The target was the phage tail tube protein (TTP) from Morganellaceae, possibly a single domain of it.

Target sequence: MAYNIPNGSRVYIANKYGDEIKITSASNAEEVVLMVESATGIAKGDIVHVSSGWKKASGAYRVKAVTEKNITLEGLDTTDKNTFPVGGGAGSLKKVLAWEVMPQVMTLSTEGGE

Starting minibinder sequence: QVDFKDARLPKDLKYFLEQFKHFEIVIRFVSSIAEKYGAKAKLIRAYAEGDYVYYNFDLLDKNGKLVAMILREKNINQ

This is the structural model for those sequences.
């Protein structure tokens, strides 16, 4: 089956990651802070994928700040404790090493099929 | 199929769906890529930034492990 990219869009794929880093806890804050044993290899501006015990916190994020043991994420507000229960934010993260742009096919329709 | 459970979605989801007339095509496309990776696709987030709408998908294997991510970028005016 050939891949067909819908008109007027770009598709990026990331399938290369750095090592898993354990998240021991996560703050309830307007900009979440993830506590890790070591943030070695993570820098401000990196994209990381987070797998969280908070289901709505999983996904990819840009790193806003890094200390030795803390990683602050852009764009994740965890202040709502109904959505982000205290103590539930443990998990893991890994750095996204590369994104690839998928080839585009400029068509008005996609081929049908299985 | 694509799993939409727990996705972070804007409150005006109707607007996003109407901007993507070919939503079924997008679902079939993402599903076919997921099959290539031996995985199932899960929508993680949909959002707007500037002139673009974005859809983020995780591709998860049978054990729930992330094997790839897909970011779909769509210009709002196209």
């Amino acid at each position: 089956m050939a891949y067909n990219i819908p008109n007027g869009s770009r598709v990026y794929i990331a399938n290369k990651y750095g090592d898993e880093i354990k998240i021991t806890s996560a703050s309830n804050a307007e900009e979440v802070v993830l506590m890790v044993e070591s943030a070695t290899g993570i820098a401000k501006g990196d994209i990381v994928h987070v797998s969280s015990g908070w289901k709505k916190a999983s996904g990819a994020y840009r790193v806003k700040a890094v200390t030795e043991k803390n990683i602050t994420l852009e764009g994740l507000d965890t202040t709502d404790k109904n959505t982000f229960p205290v103590g539930g934010g443990a998990g893991s993260l890994k750095k996204v090493l590369a994104w690839e742009v998928m080839p585009q096919v400029m068509t008005l329709s996609t081929e049908g099929g299985e | 199929q694509v799993d939409f459970k727990d996705a972070r979605l804007p409150k005006d989801l109707k607007y996003f769906l109407e901007q993507f007339k070919h939503f079924e095509i997008v679902i079939r496309f993402v599903s076919s890529i997921a099959e290539k990776y031996g995985a199932k696709a899960k929508l993680i987030r949909a959002y707007a930034e500037g002139d673009y709408v974005y859809y983020n998908f995780d591709l998860l294997d049978k054990n729930g492990k992330l094997v790839a991510m897909i970011l779909r970028e769509k210009n709002i005016n196209q």

All structures and binding outcomes described here were computed, and none was measured in an experiment.

The first variant of the binder was V26A/K74R. V26, in the binder's second helix, had only grazed the target's P6, while K74, in its third strand, had rested against the target's S9. The pair was expected to hurt binding severely, and the starting design remained the incumbent. No reliable bound arrangement emerged, so neither the new contacts nor the responsible mutation could be identified.

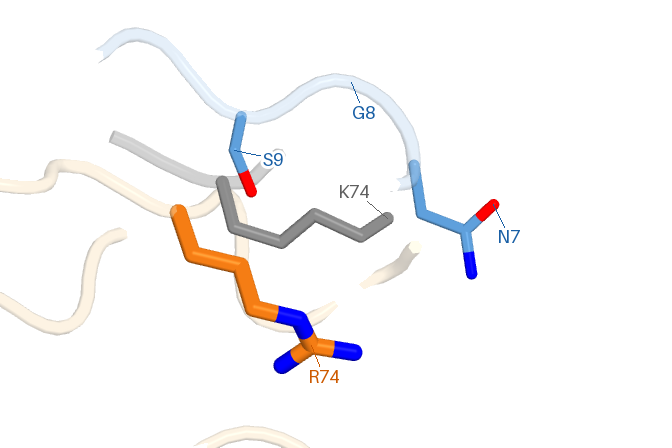
K74R beside the target's N7, G8 and S9, with the old side chain in gray, the new one in orange and target residues in blue. In every panel, a dashed line is a polar contact in that particular model; only those that persist from model to model count as bonds in the text.

In A7H/L71K, the binder's loop residue A7 had lain at the edge of the target's K56. L71, in the third strand, had paired its backbone with the target's Y12 and packed against Y12 and W99. Again the mutations were expected to hurt badly, and the complex could not be modelled with confidence. A charged lysine plausibly suited that aromatic patch poorly, although A7H may have contributed.

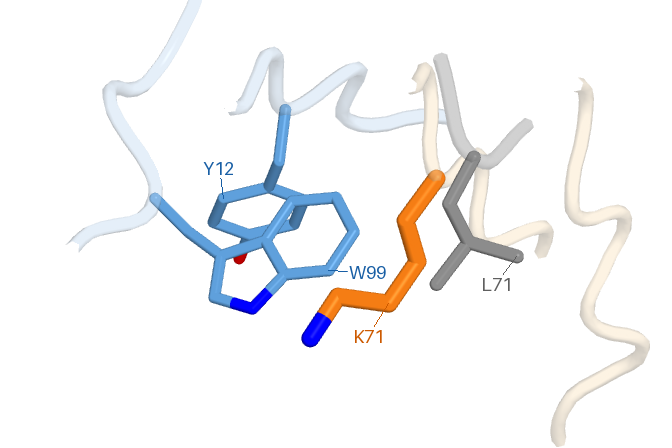
L71K with the target's Y12 and W99.

E35K/R72W changed a second-helix glutamate with no stable target contact and a third-strand arginine that had touched the target's P6 and hydrogen-bonded to S9. This combination was expected to help, and it became the incumbent. K35 reached the target's E111, while W72 kept the hydrogen bond and spread across the target's I5, P6, S9, V11 and M106. Either the indole's cover of nonpolar surface or the lysine's complementary charge could have accounted for the gain.

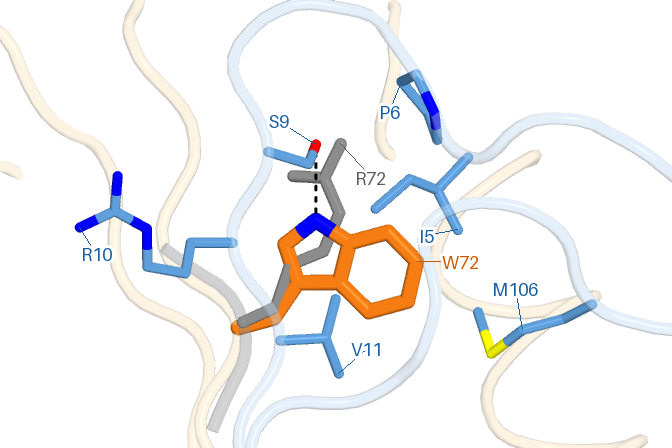
R72W among the target's I5, P6, S9, R10, V11 and M106.

M69L/I70G altered neighbours in the third strand. M69 had paired its backbone with the target's A14 and lain against Y17, H49, V96 and W99, and I70 had packed on the target's I13. The prediction was that these changes would hurt greatly. L69 kept the pairing but no longer reached V96, and G70 made only glancing contacts. Glycine removes a hydrophobic side chain and favors strands poorly, making it a likely, though unproven, culprit.

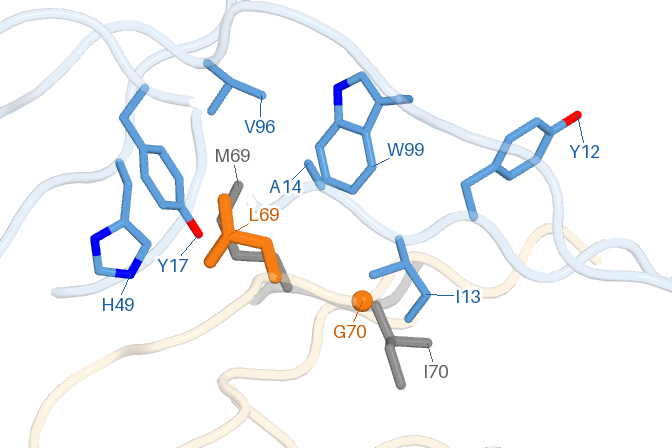
M69L/I70G with the target's Y12, I13, A14, Y17, H49, V96 and W99.

Both mutations in F29Y/K36M fell in the second helix. F29 had covered the target's Y3 to P6, M106 and L108, and K36 had hydrogen-bonded to the backbone of the target's T107. Little change in binding was expected, and the incumbent stayed. Y29 retained only Y3 and N4, while M36 traded the hydrogen bond for packing on Y3. The new packing may have offset the losses, or the lost contacts may have mattered little.

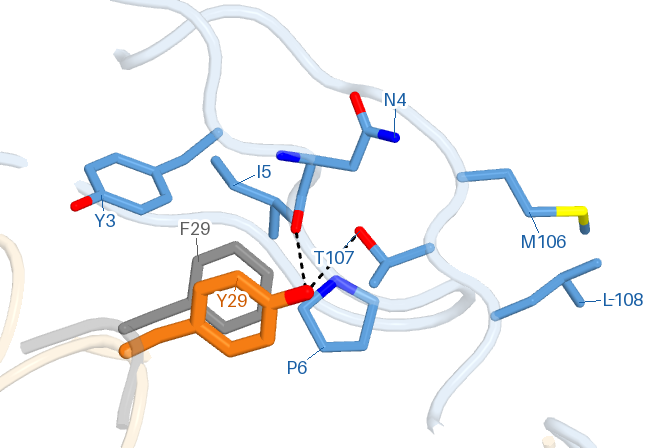
F29Y near the target's Y3 to P6 and M106 to L108.

M69F tested on its own the methionine that had nestled among the target's Y17, H49, V96 and W99. It was expected to hurt. The phenylalanine preserved the backbone pairing and touched the target's A60, but its side chain left Y17 and V96, and the binder's L71 lost contact with W99. A flexible methionine probably fitted this recess better than a rigid ring.

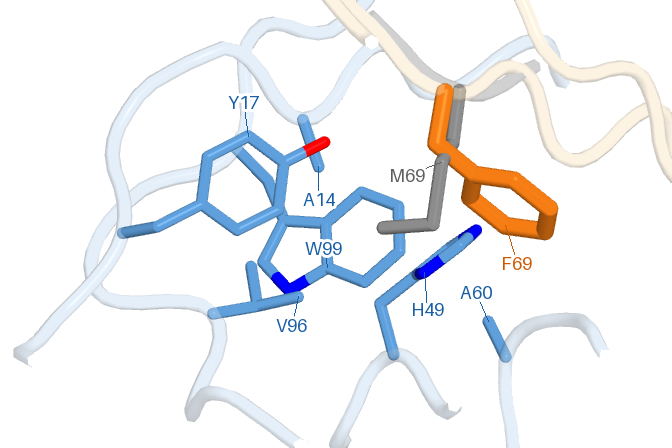
M69F with the target's A14, Y17, H49, A60, V96 and W99.

A68R replaced a small third-strand residue that had sat against the target's I13 and N15. This mutation, too, was expected to hurt. R68 touched only I13, while the binder's Y37 came away from I13 and its M69 from the target's Y17. The long side chain seemed to disturb the packing around it.

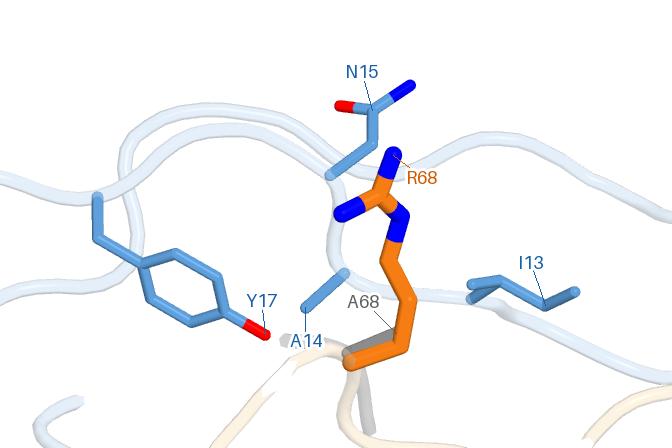
A68R beside the target's I13, A14, N15 and Y17.

I44R lay in the binder's first strand, where isoleucine had scarcely reached the target's S58 and G59. The substitution was expected to help and was carried into the new incumbent. Arginine packed against both residues, presumably because its length and polar tip suited this loop. The gain came even though the binder's W72 lost contact with the target's I5 and M106.

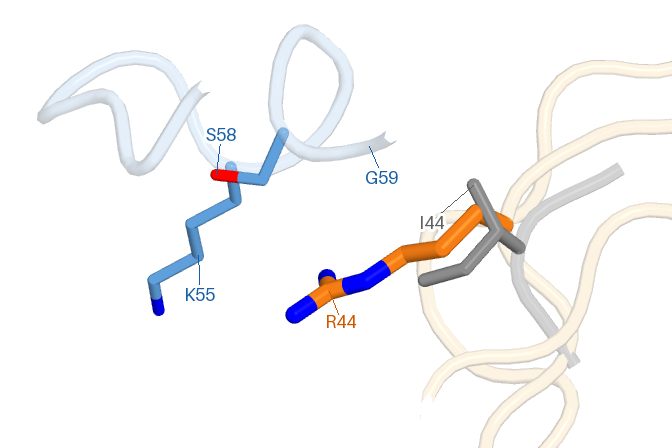
I44R with the target's K55, S58 and G59.

D6S/L66F changed two loop residues of the binder: D6 had lain against the target's K55, and L66 against Y17 and H49. Together they were expected to hurt substantially. S6 barely reached the target, whereas F66 kept the leucine's partners and added the target's K94, but the binder's M69 lost its packing on Y17. Removal of an acid near the target's lysines or crowding by the ring could have been responsible.

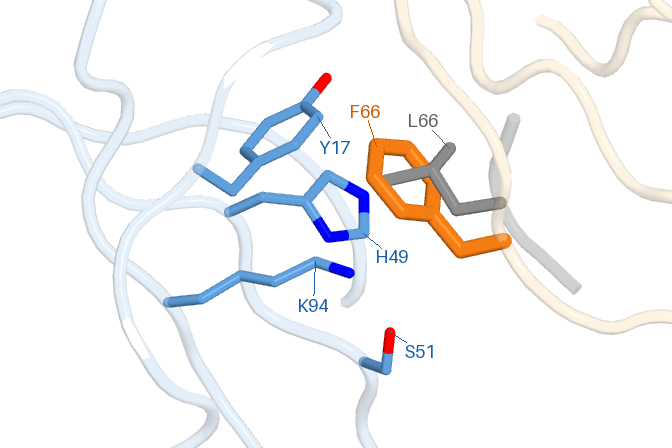
L66F near the target's Y17, H49, S51 and K94.

S32E/W72R altered a second-helix serine that had touched the target's L108 and restored arginine where tryptophan had packed on the target's P6, S9 and V11. The variant was expected to hurt. E32 found no lasting partner, and R72 kept only the hydrogen bond to S9. This was consistent with a benefit from tryptophan, but the added glutamate prevented a clean test.

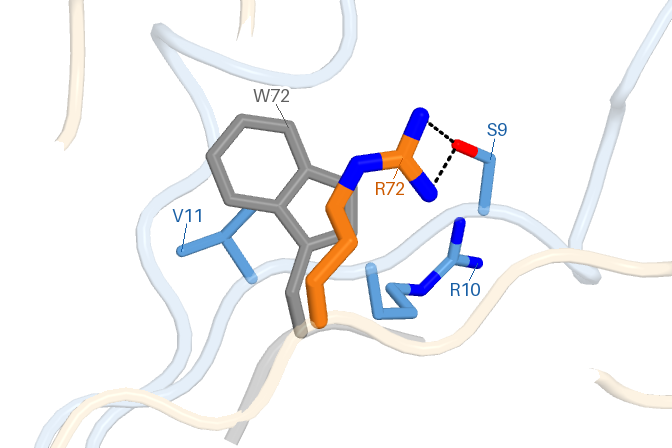
W72R with the target's S9, R10 and V11, the old binder laid onto the new pose.

I25E introduced a charge into the second helix, where isoleucine had leaned on the target's P6. It was expected neither to help nor to hurt appreciably and was not retained. Glutamate only brushed the proline, while the binder's F29 gained contact with the target's M102. Close packing from position 25 appeared dispensable.

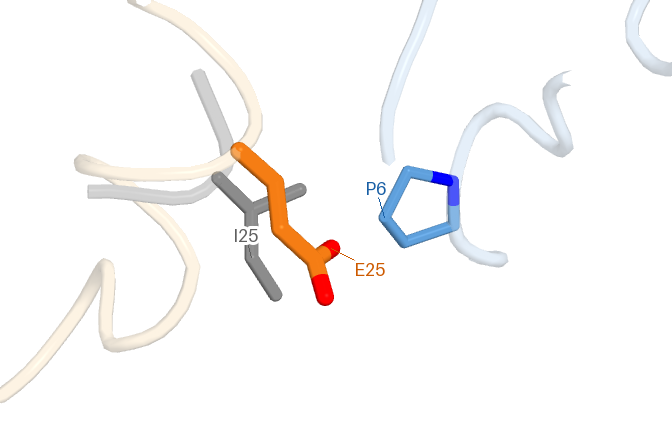
I25E beside the target's P6.

In R44Y/I70T, the binder's arginine had rested on the target's S58 and G59, and its isoleucine on I13. The modelled outcome was that the pair would hurt considerably. Y44 shifted to the target's G59 and A60, hydrogen-bonding to the latter's backbone, and T70 still touched I13. These contacts did not explain so large a loss, although both variants that put a less hydrophobic residue at position 70 fared very poorly.

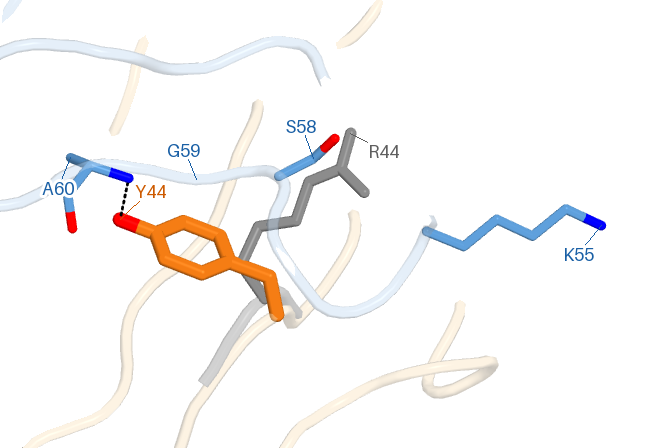
R44Y with the target's K55, S58, G59 and A60.

D6W/L71I replaced the loop aspartate next to the target's K55 and the strand leucine lying on Y12 and W99. These mutations were expected to hurt. I71 reproduced the leucine's contacts, but W6 made no persistent contact, and the binder's R8 no longer packed on the target's K56. That pointed tentatively to the loop, though isoleucine's different branching could also have mattered.

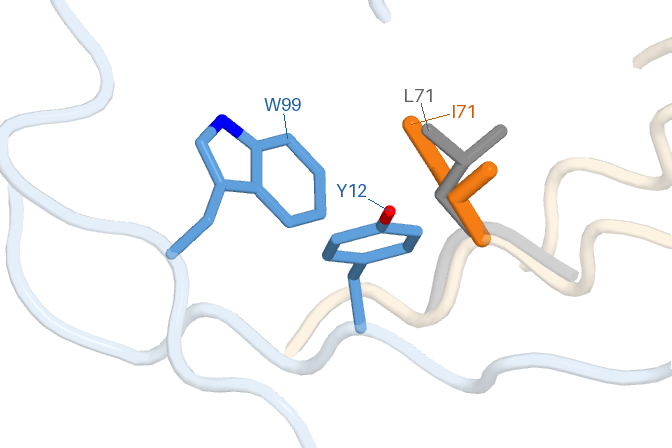
L71I against the target's Y12 and W99.

N75L/Q78Y changed the binder's C-terminal end, where both residues had touched the target's G8 and N75 had paired with its backbone. Binding was expected to stay much the same, so the incumbent was kept. L75 preserved the pairing, and Y78 extended to the target's N7. The backbone hydrogen bonding probably counted for more here than the side chains did.

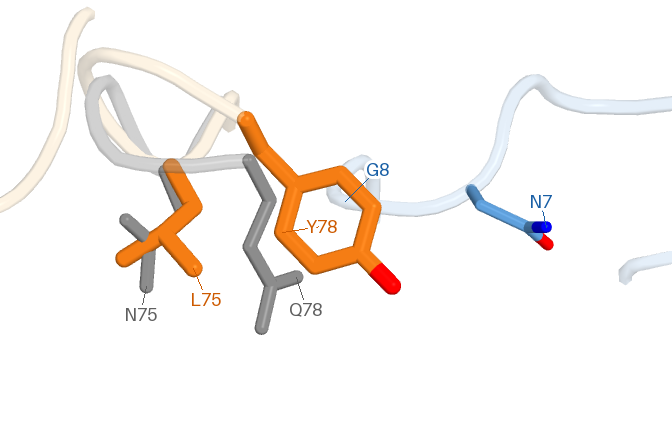
N75L/Q78Y beside the target's N7 and G8.

H22D/F29L returned to the second helix, where H22 had lacked a steady partner and F29 had packed on the target's Y3, I5 and M106. The pair was expected to help and became the incumbent. L29 kept those partners, and D22 reached the target's P6. Elsewhere, the binder's V26 settled on P6, S32 on the target's Y3 and Y37 hydrogen-bonded to its N15, while W72 gave up packing on P6 and S9. The smaller leucine may have let the helix sit closer, but neither mutation was tested alone.

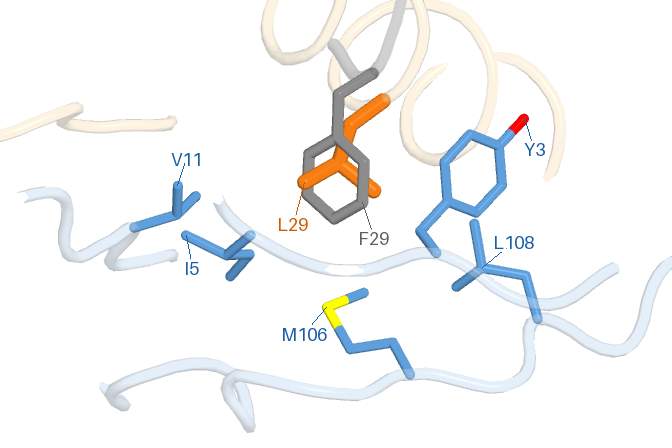
F29L among the target's Y3, I5, V11, M106 and L108.

D58A/L71M removed a second-strand aspartate that had hydrogen-bonded to the target's H49, along with the leucine on the target's Y12 and W99. The changes were expected to hurt. A58 could not form the hydrogen bond and hardly touched H49, while M71 kept the backbone pairing and W99 but lost its packing on Y12. Either loss offered a plausible cause.

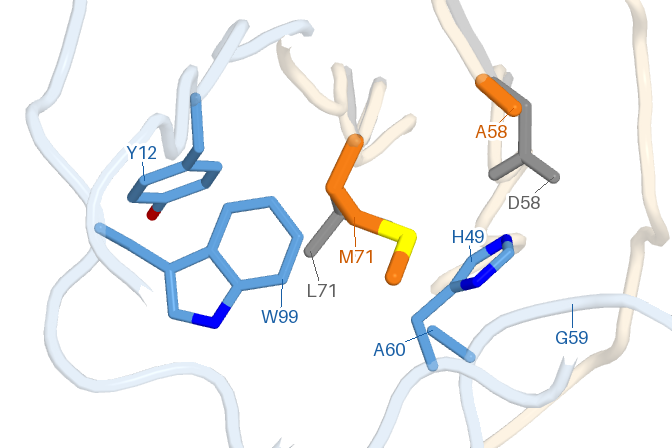
D58A/L71M with the target's Y12, H49, G59, A60 and W99.

In D22L/A68Y, the binder's aspartate had touched the target's P6 and its alanine the target's I13. This variant was also expected to hurt. L22 still met P6, and Y68 added the target's N15, but the binder's V26, L29 and Y37 lost their packing on P6, I5 and I13, respectively. The loss at Y37 echoed A68R, suggesting that bulk at position 68 displaced it.

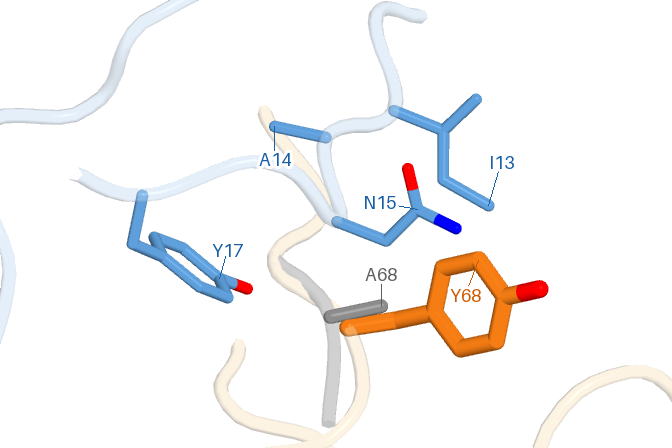
A68Y with the target's I13, A14, N15 and Y17.

E73Y replaced a third-strand glutamate that had paired its backbone with the target's R10 and packed on Y12. On its own, it was expected to hurt. Tyrosine kept those interactions and added packing on R10, although the binder's S32 lost its hold on the target's Y3. A negative charge near R10 may have been worth more than aromatic packing, even though no salt bridge had been evident.

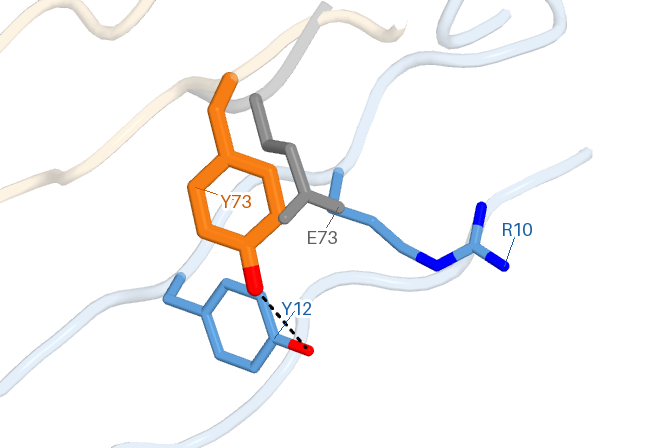
E73Y beside the target's R10 and Y12.

R44H/A68D changed the arginine on the target's S58 and G59 and the alanine on its I13. The combination was expected to hurt markedly. H44 kept both partners and hydrogen-bonded to the backbone of S58, and D68 touched the target's I13 and N15. Yet the binder's Y37 again left I13, and S32 left the target's Y3. A charge beside nonpolar I13 was probably unfavorable, and the loss of arginine may have compounded it.

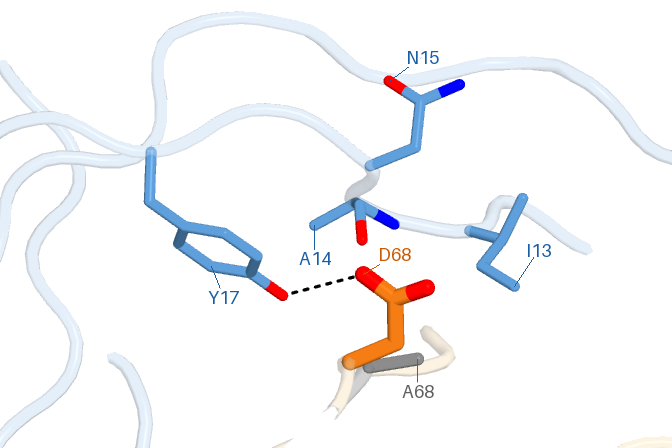
A68D with the target's I13, A14, N15 and Y17.

The best design overall was therefore the incumbent carrying H22D/F29L/E35K/I44R/R72W. Its interface was modelled with confidence, and it was predicted to bind far better than the starting design.

Final sequence: QVDFKDARLPKDLKYFLEQFKDFEIVIRLVSSIAKKYGAKAKLRRAYAEGDYVYYNFDLLDKNGKLVAMILWEKNINQ

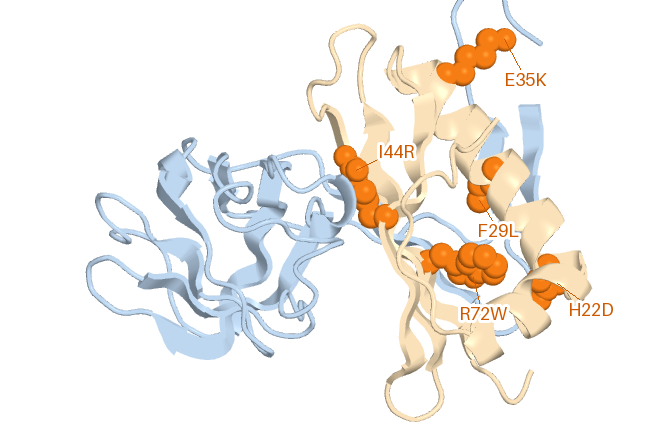
The whole final complex, with the target in pale blue, the binder in pale orange and the side chains that differ from the start as orange spheres.

Taken together, the predictions favored a binder whose third strand paired, through positions 69, 71, 73 and 75, with the target's A14, Y12, R10 and G8. Along that strand they preferred a small alanine at 68, flexible methionine at 69 and glutamate at 73, each supported by a single mutation. Hydrophobic I70 on the target's I13, L71 on its Y12 and W99, and W72 at its S9 were favored on the weaker evidence of paired mutations.

Around the strand, the predictions favored arginine at binder position 44 against the target's S58 and G59. More tentatively, they favored L29 on the target's Y3, I5 and M106, D22 by its P6, D6 near its K55 and K56, D58 bonded to its H49, and L66 beside its Y17. Binder positions 25, 75 and 78 tolerated the substitutions tried. The changes to avoid were bulk or charge at 68, an aromatic ring at 69 or 73 and, probably, less hydrophobic residues at 70 or lysine at 71. Added contacts were not expected to help when they cost the neighbouring residues their fit.